Researcher: The target is a calponin-homology (CH) domain-containing protein from an arthropod: MAHYGIQAAVTAKTLSKRSPQVEKAVVDWVYETIGEPVPEGSFEDVLRDGVALCKLINKLKPGAVDKIATGGSGYVLMENINKFIKAAQDYGVAHDQLFRTVDLYEKKNIPEVTGGIIAVARIVSGKADYTGPQLDKWVFANN

The starting binder is a nanobody: EVQLVESGGGVVQPGGSLRLSCVASRIISSSRTMAWYRQTPGNQRDWLATIFRSGSLLYADSVKGRFTVSRDNAKNTVYLQMNSLRPEDTALYYCRDSYGNYWGQGTLVTVSS

Predicted starting complex, target first:
């Protein structure tokens, strides 16, 4: 007989507070997938300019974002994040699983950002022809 | 609370080889992303190589073909095999664990005749 206790499950959509373990798993997956060393900094710091996220979605679907701005003003960096969000939706992430640009750029809701990226990883995990890195299964099993 | 201990540094002639070790203690995940860096006096740390959770490898252009990263998960150890060493490889070598943003204390490599 299997017994299931209440787990402090981390979900893609409903993260009520931040989990360092989930955030590290997500960042490692993003950077492994794009083939770049993980920068120093917090979860939000290493993703804030939207560049890694745009590179991520382009790795999963080539051409999903046609131009990624490197450097520049906050408006330019927020545009990268907007492009990622749109491309993730086009990739199949449900609207209610996505985050708003300000959730990342202004750090208004980092758990929503984490959840949106996990939603991308979940779609990838269901693709039979995908041969790249997978997000750790425990992240999905608790969501 | 993770401690990283580098070892295996020393003095070697140009063209020689060394193998560095990085042993992680406590709260070890065999699936961790680990990286090697080096630093000369007055400079920022230079990234050299990364081994990802999956075992995928990245190398900086300056060491590609000469340095090799490997991991022994049973020993919680990451290795840096350095071949064809040059005087410009003289530096303090560090390993890094992105989980908790931990660094080791470093091991000195000196390449001189």
């Amino acid at each position: 007989m299997a017994h299931y206790g209440i787990q402090a499950a981390v979900t893609a959509k409903t993260l009520s507070k931040r989990s360092p373990q989930v955030e590290k798993a997500v960042v490692d997956w993003v950077y492994e997938t794009i083939g770049e060393p993980v920068p120093e900094g917090s979860f939000e710091d290493v993703l804030r300019d939207g560049v890694a996220l745009c590179k991520l979605i382009n790795k999963l679907k080539p051409g999903a974002v046609d131009k990624i701005a490197t450097g520049g003003s906050g408006y330019v960096l927020m545009e990268n994040i907007n492009k990622f969000i749109k491309a993730a939706q086009d990739y199949g992430v449900a609207h209610d699983q996505l985050f708003r640009t300000v959730d990342l750029y202004e750090k208004k809701n980092i758990p929503e950002v984490t959840g949106g990226i996990i939603a991308v990883a979940r779609i990838v995990s269901g693709k039979a022809d995908y041969t790249g890195p997978q997000l750790d299964k425990w992240v999905f099993a608790n969501n | 609370e993770v401690q990283l201990v580098e070892s295996g540094g020393g003095v070697v002639q140009p063209g020689g080889s060394l193998r560095l070790s990085c042993v992680a203690s406590r709260i070890i995940s065999s699936s961790r992303t680990m990286a090697w860096y080096r630093q000369t006096p007055g400079n920022q740390r230079d990234w050299l190589a990364t081994i990802f959770r999956s075992g995928s490898l990245l190398y900086a252009d300056s060491v590609k073909g000469r340095f090799t990263v490997s991991r022994d998960n049973a020993k919680n150890t990451v290795y840096l095999q350095m071949n064809s060493l040059r005087p410009e490889d003289t530096a303090l070598y560090y390993c890094r664990d992105s989980y908790g943003n931990y660094w080791g204390q470093g091991t000195l490599v000196t390449v001189s005749s």

How does it sit on the target?

Modeller: Every structure and binding outcome here is a prediction, with nothing measured. Numbering runs sequentially along each chain rather than following an antibody scheme.

The binder covers an acidic stretch of helix and nearby loops. In CDR2, F52 rests against target Y31 and E32, S54 and S56 hydrogen-bond to E32, and L58 lies along target G35, E36 and P37. Binder R53 reaches target Q134 and D136. In CDR3, R96 meets the target loop from V38 to E40, S98 touches target D28 and V38, and Y99 leans on target K24. Framework W47 and W103 touch target P37 and E40, respectively.

Researcher: With that as the baseline, what do the binder mutations S98E and G100N do?

Modeller: S98 hydrogen-bonds to target D28 and touches V38, while G100 has no steady contact. The pair is predicted to be strongly deleterious, and the mutant cannot be placed reliably. Glutamate beside D28 probably brings repulsion, though losing glycine's flexibility could also matter.

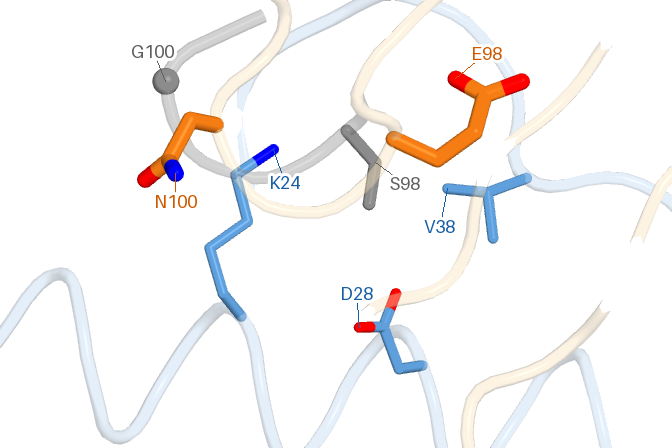
S98E and G100N overlaid on the baseline pose near target K24, D28 and V38, with old side chains gray, new ones orange and target residues blue. Here and below, any dashes link polar atoms that lie close in one sampled model; some don't hold up in repeat predictions, and the text doesn't count them.

Researcher: What about F52K with R53H?

Modeller: F52 lies against target Y31 and E32. R53 forms a salt bridge with target D136 and a hydrogen bond to the Q134 backbone. This is a large predicted loss, with no dependable pose. Giving up both aromatic packing and arginine's long, charged reach is a plausible cause.

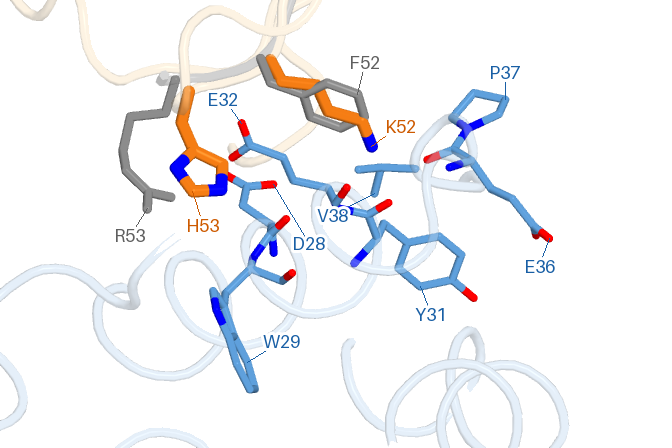
F52K and R53H overlaid on the baseline pose, near target D28, Y31 and E32.

Researcher: And F52L with S98G?

Modeller: These replace the ring against target Y31 and E32 and the hydroxyl bonded to target D28. The modelled interaction gets much weaker, and the binder's position becomes uncertain. Leucine may be a poor substitute for a flat ring, while glycine may loosen CDR3.

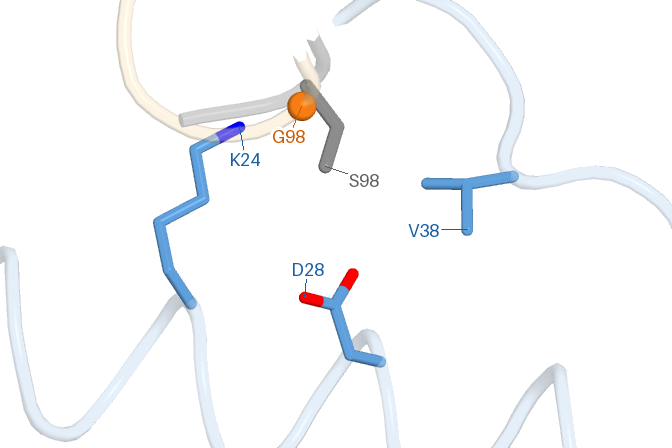
S98G overlaid on the baseline pose, with target K24, D28 and V38.

Researcher: How do F52H and S98W fare?

Modeller: The same contacts are at stake, F52 on the target helix and S98 between target D28 and V38. The mutations are expected to hurt badly, and no convincing arrangement emerges. Histidine is more polar than phenylalanine, and tryptophan may be too bulky for serine's space.

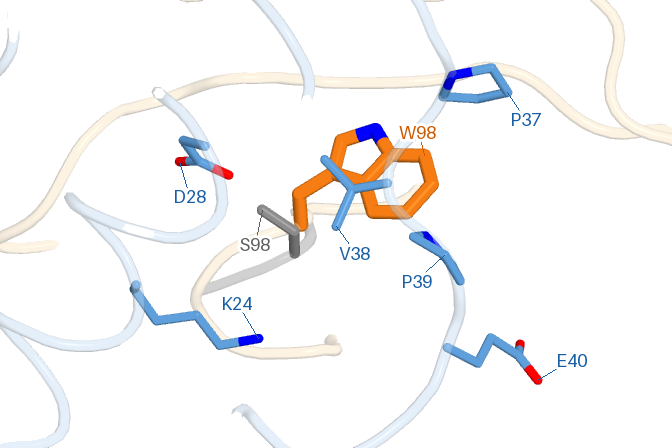
S98W overlaid on the baseline pose, with target D28 and the loop from P37 to E40.

Researcher: What happens with L58Y and Y99E?

Modeller: L58 covers target G35 through P37, and Y99 touches target K24. The predicted loss is large, with no trustworthy pose to inspect. Glutamate might seem to suit a lysine, but the surrounding surface is acidic. Tyrosine may also fit the loop less well than leucine.

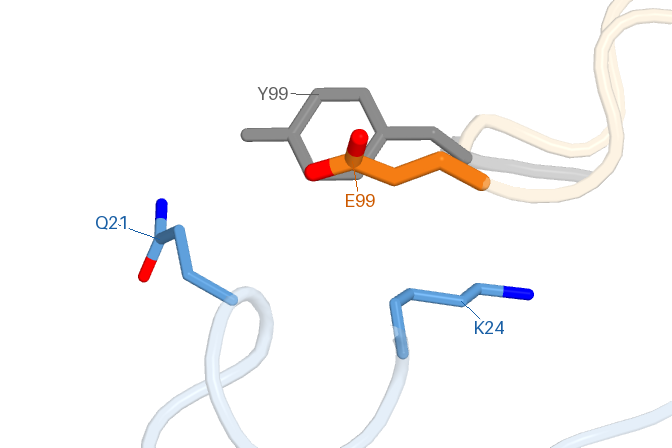
Y99E overlaid on the baseline pose, beside target Q21 and K24.

Researcher: And S54T with Y99R?

Modeller: S54 hydrogen-bonds to target E32, and Y99 rests on target K24. This mutant is predicted to be strongly deleterious, and its placement is unresolved. Arginine could repel K24, while threonine's extra methyl could misalign the hydroxyl facing E32.

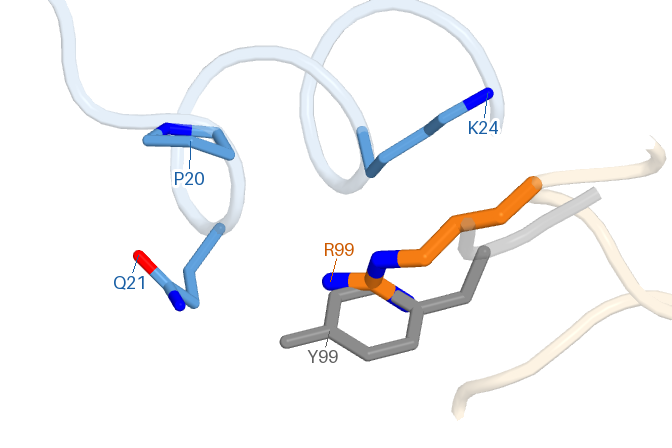
Y99R overlaid on the baseline pose, beside target P20, Q21 and K24.

Researcher: What do Y99H and N101D do?

Modeller: Y99 contacts target K24, and N101 only grazes target E40. The pair is predicted to be beneficial and becomes the baseline. H99 hydrogen-bonds to the K24 backbone and nestles against target K24 and V27, while D101 has no steady contact. Elsewhere, binder R53 gains a salt bridge with target D28, and binder S56 settles against target E32. The smaller, hydrogen-bonding ring probably suits this helix, although D101 could contribute indirectly.

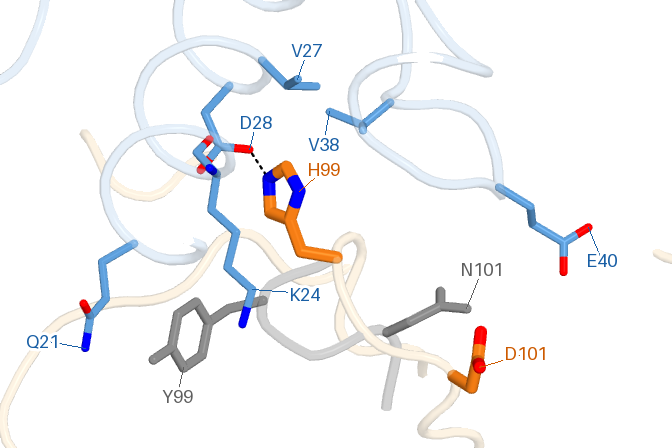
Y99H and N101D, with target K24, V27, D28 and E40.

Researcher: From that baseline, what about S56Y and L58F?

Modeller: S56 touches and hydrogen-bonds to target E32, and L58 follows the target loop at G35 to P37. The modelled interaction gets far weaker, leaving no reliable pose. The aromatic rings may crowd a close-fitting stretch of CDR2 and cost it the serine's hydrogen bond.

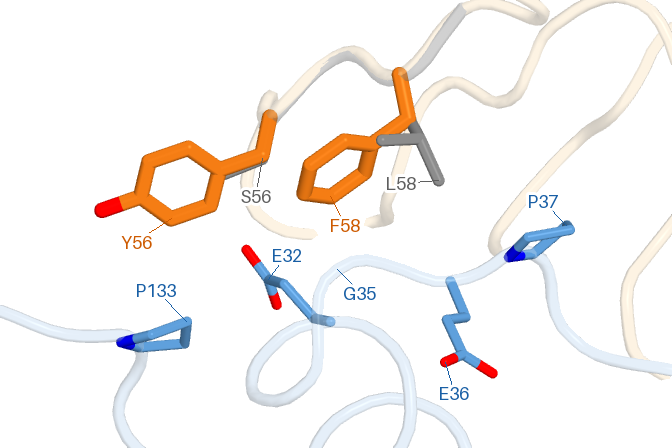
S56Y and L58F overlaid on the baseline pose, with target E32, G35, E36 and P37.

Researcher: And T33Y with S98G?

Modeller: In this baseline, T33 of CDR1 hydrogen-bonds to target D28, and S98 touches target V38. The result is a large predicted loss. The pose shifts, with Y33 lying against D28 and V38, and both Y33 and the G98 backbone hydrogen-bonding to target K24. Binder R32 moves away from K24 to meet target D28, E32 and Q134. However, binder F52 loses target Y31, and binder R53 loses its bridge to D28. The new contacts apparently cannot make up for disturbing CDR2.

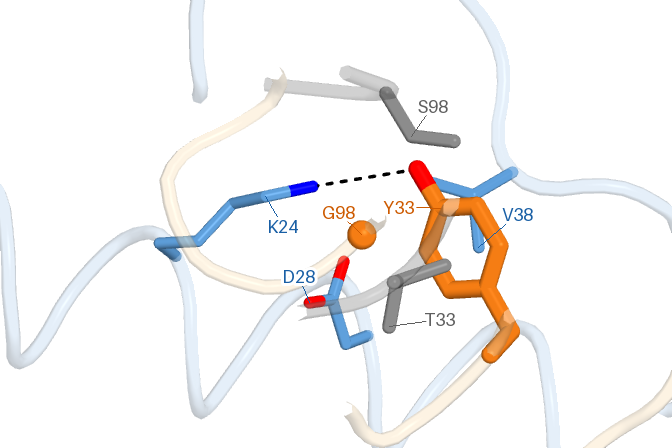
T33Y and S98G, with target K24, D28 and V38.

Researcher: How about S98T and H99Y?

Modeller: S98 touches target V38, while H99 contacts target K24 and V27 and bonds to the K24 backbone. These mutations are expected to hurt. T98 keeps the V38 contact, but Y99 only rests on K24. Losing histidine's extra contacts is the likelier cause, even though binder R32 no longer holds its positive charge near that lysine.

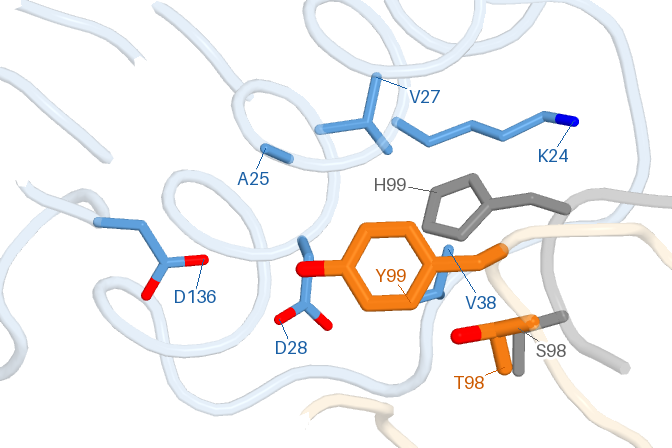
S98T and H99Y, with target K24, V27, D28 and V38.

Researcher: What comes of F52N with R96H?

Modeller: F52 sits against target Y31 and E32, and R96 against target E40. The pair is predicted to be severely deleterious, and the new contacts cannot be read with confidence. Asparagine offers less packing surface, and histidine largely removes a positive charge beside E40, so either could be responsible.

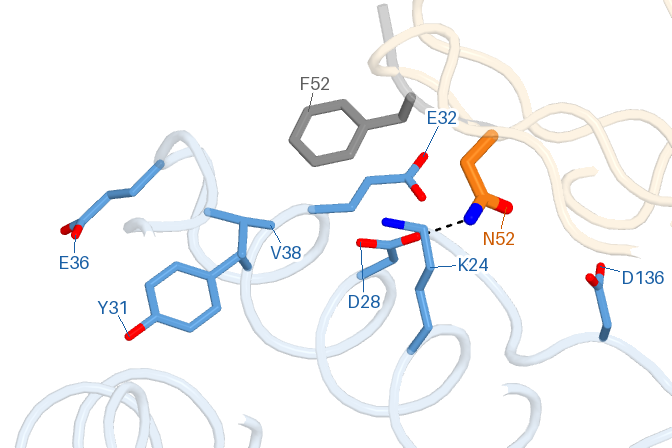
F52N, with target D28, Y31, E32 and V38.

Researcher: And S54R with S56R?

Modeller: Both serines hydrogen-bond to target E32. The modelled interaction becomes much weaker, with no well-defined placement. Although arginine complements glutamate in charge, these positions probably sit too close to the target to accommodate both long side chains.

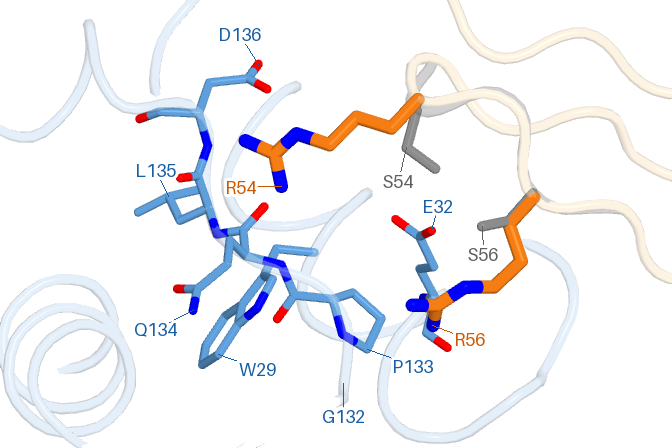
S54R and S56R overlaid on the baseline pose, with target E32, P133, Q134 and D136.

Researcher: What about S29L and R32T in CDR1?

Modeller: Binder S29 has no steady contact, and binder R32 sits near the like charge of target K24. This is a predicted gain, and both mutations join the baseline. Neither new residue touches the target consistently, but binder R96 gains a salt bridge with target E40. Relief of repulsion is a reasonable explanation, and the contacts do not show whether L29 adds anything.

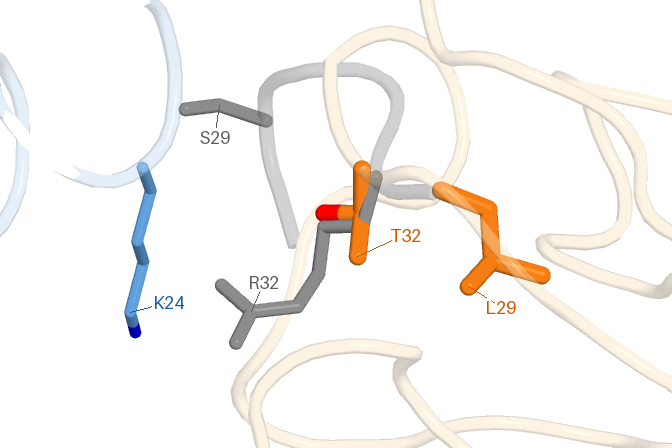
S29L and R32T, with target K24.

Researcher: How do S31L and H99Y compare with that baseline?

Modeller: Binder S31 makes no lasting contact. H99 now touches target K24, V27 and D28, hydrogen-bonding to D28. The modelled interaction gets weaker. L31 finds no steady partner and Y99 keeps only K24, although binder R53 adds packing against D28. Both mutants that restore tyrosine lose ground, which points toward histidine, though neither changes it alone.

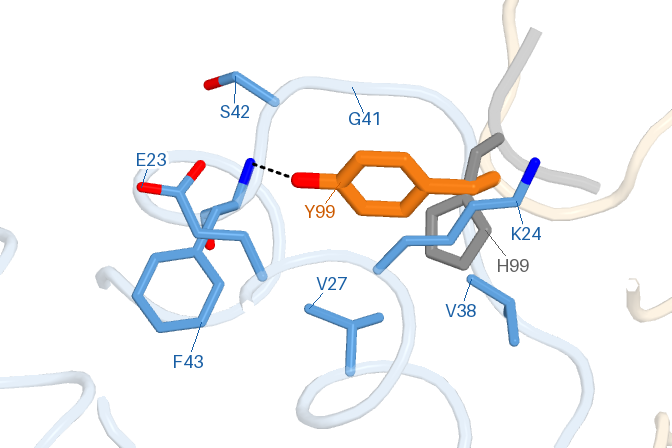
H99Y, with target K24, V27 and V38.

Researcher: And R53W with S56R?

Modeller: R53 touches target A25 and forms salt bridges with target D28 and D136, while S56 hydrogen-bonds to target E32. The mutations are expected to hurt greatly. W53 lies against D28 and D136, R56 lies against target E32 and P133, and binder S98 loses target V38. Mere contact probably cannot replace the salt bridges and hydrogen bond to these acidic groups.

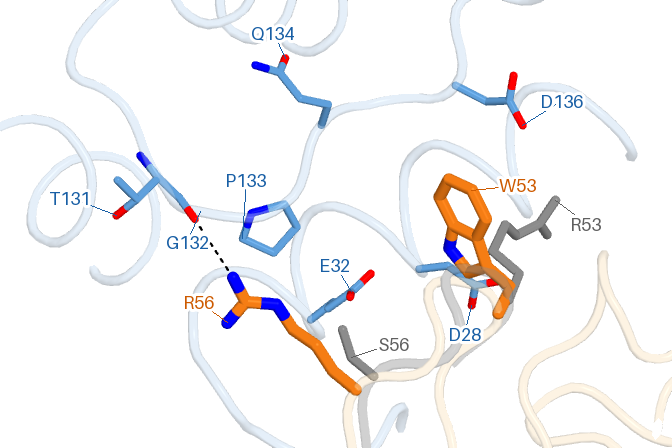
R53W and S56R, with target D28, E32, P133 and D136.

Researcher: Which design is best overall?

Modeller: The one carrying S29L, R32T, Y99H and N101D, a large predicted gain over the start: EVQLVESGGGVVQPGGSLRLSCVASRIILSSTTMAWYRQTPGNQRDWLATIFRSGSLLYADSVKGRFTVSRDNAKNTVYLQMNSLRPEDTALYYCRDSHGDYWGQGTLVTVSS

Its interface is confidently modelled and includes a salt bridge from framework R45 to target E40.

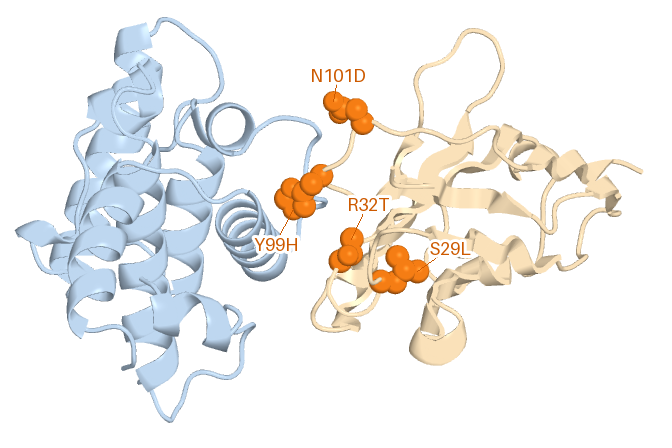
The whole final complex, with the target pale blue, the binder pale orange and side chains that differ from the start as orange spheres.

Researcher: What does this target want from a binder?

Modeller: The predictions favor well-placed positive charges and small hydrogen-bond donors against its acidic residues. Binder R53 pairs with target D28 and D136, and binder R45 and R96 with target E40. Short hydroxyl side chains suit the helix, with binder T33 at target D28 and binder S54 and S56 at target E32. Histidine at binder position 99 combines packing and hydrogen bonding around target K24, V27 and D28.

For nonpolar contact, they favor keeping binder F52 against target Y31, and binder W47 and L58 around target P37, with a small serine at binder position 98 beside target V38.

They argue against positive charge near target K24, negative charge near target D28, bulk at the small hydroxyl positions, and replacing binder F52 or R53. Because the mutations come in pairs, each single-position preference remains an inference.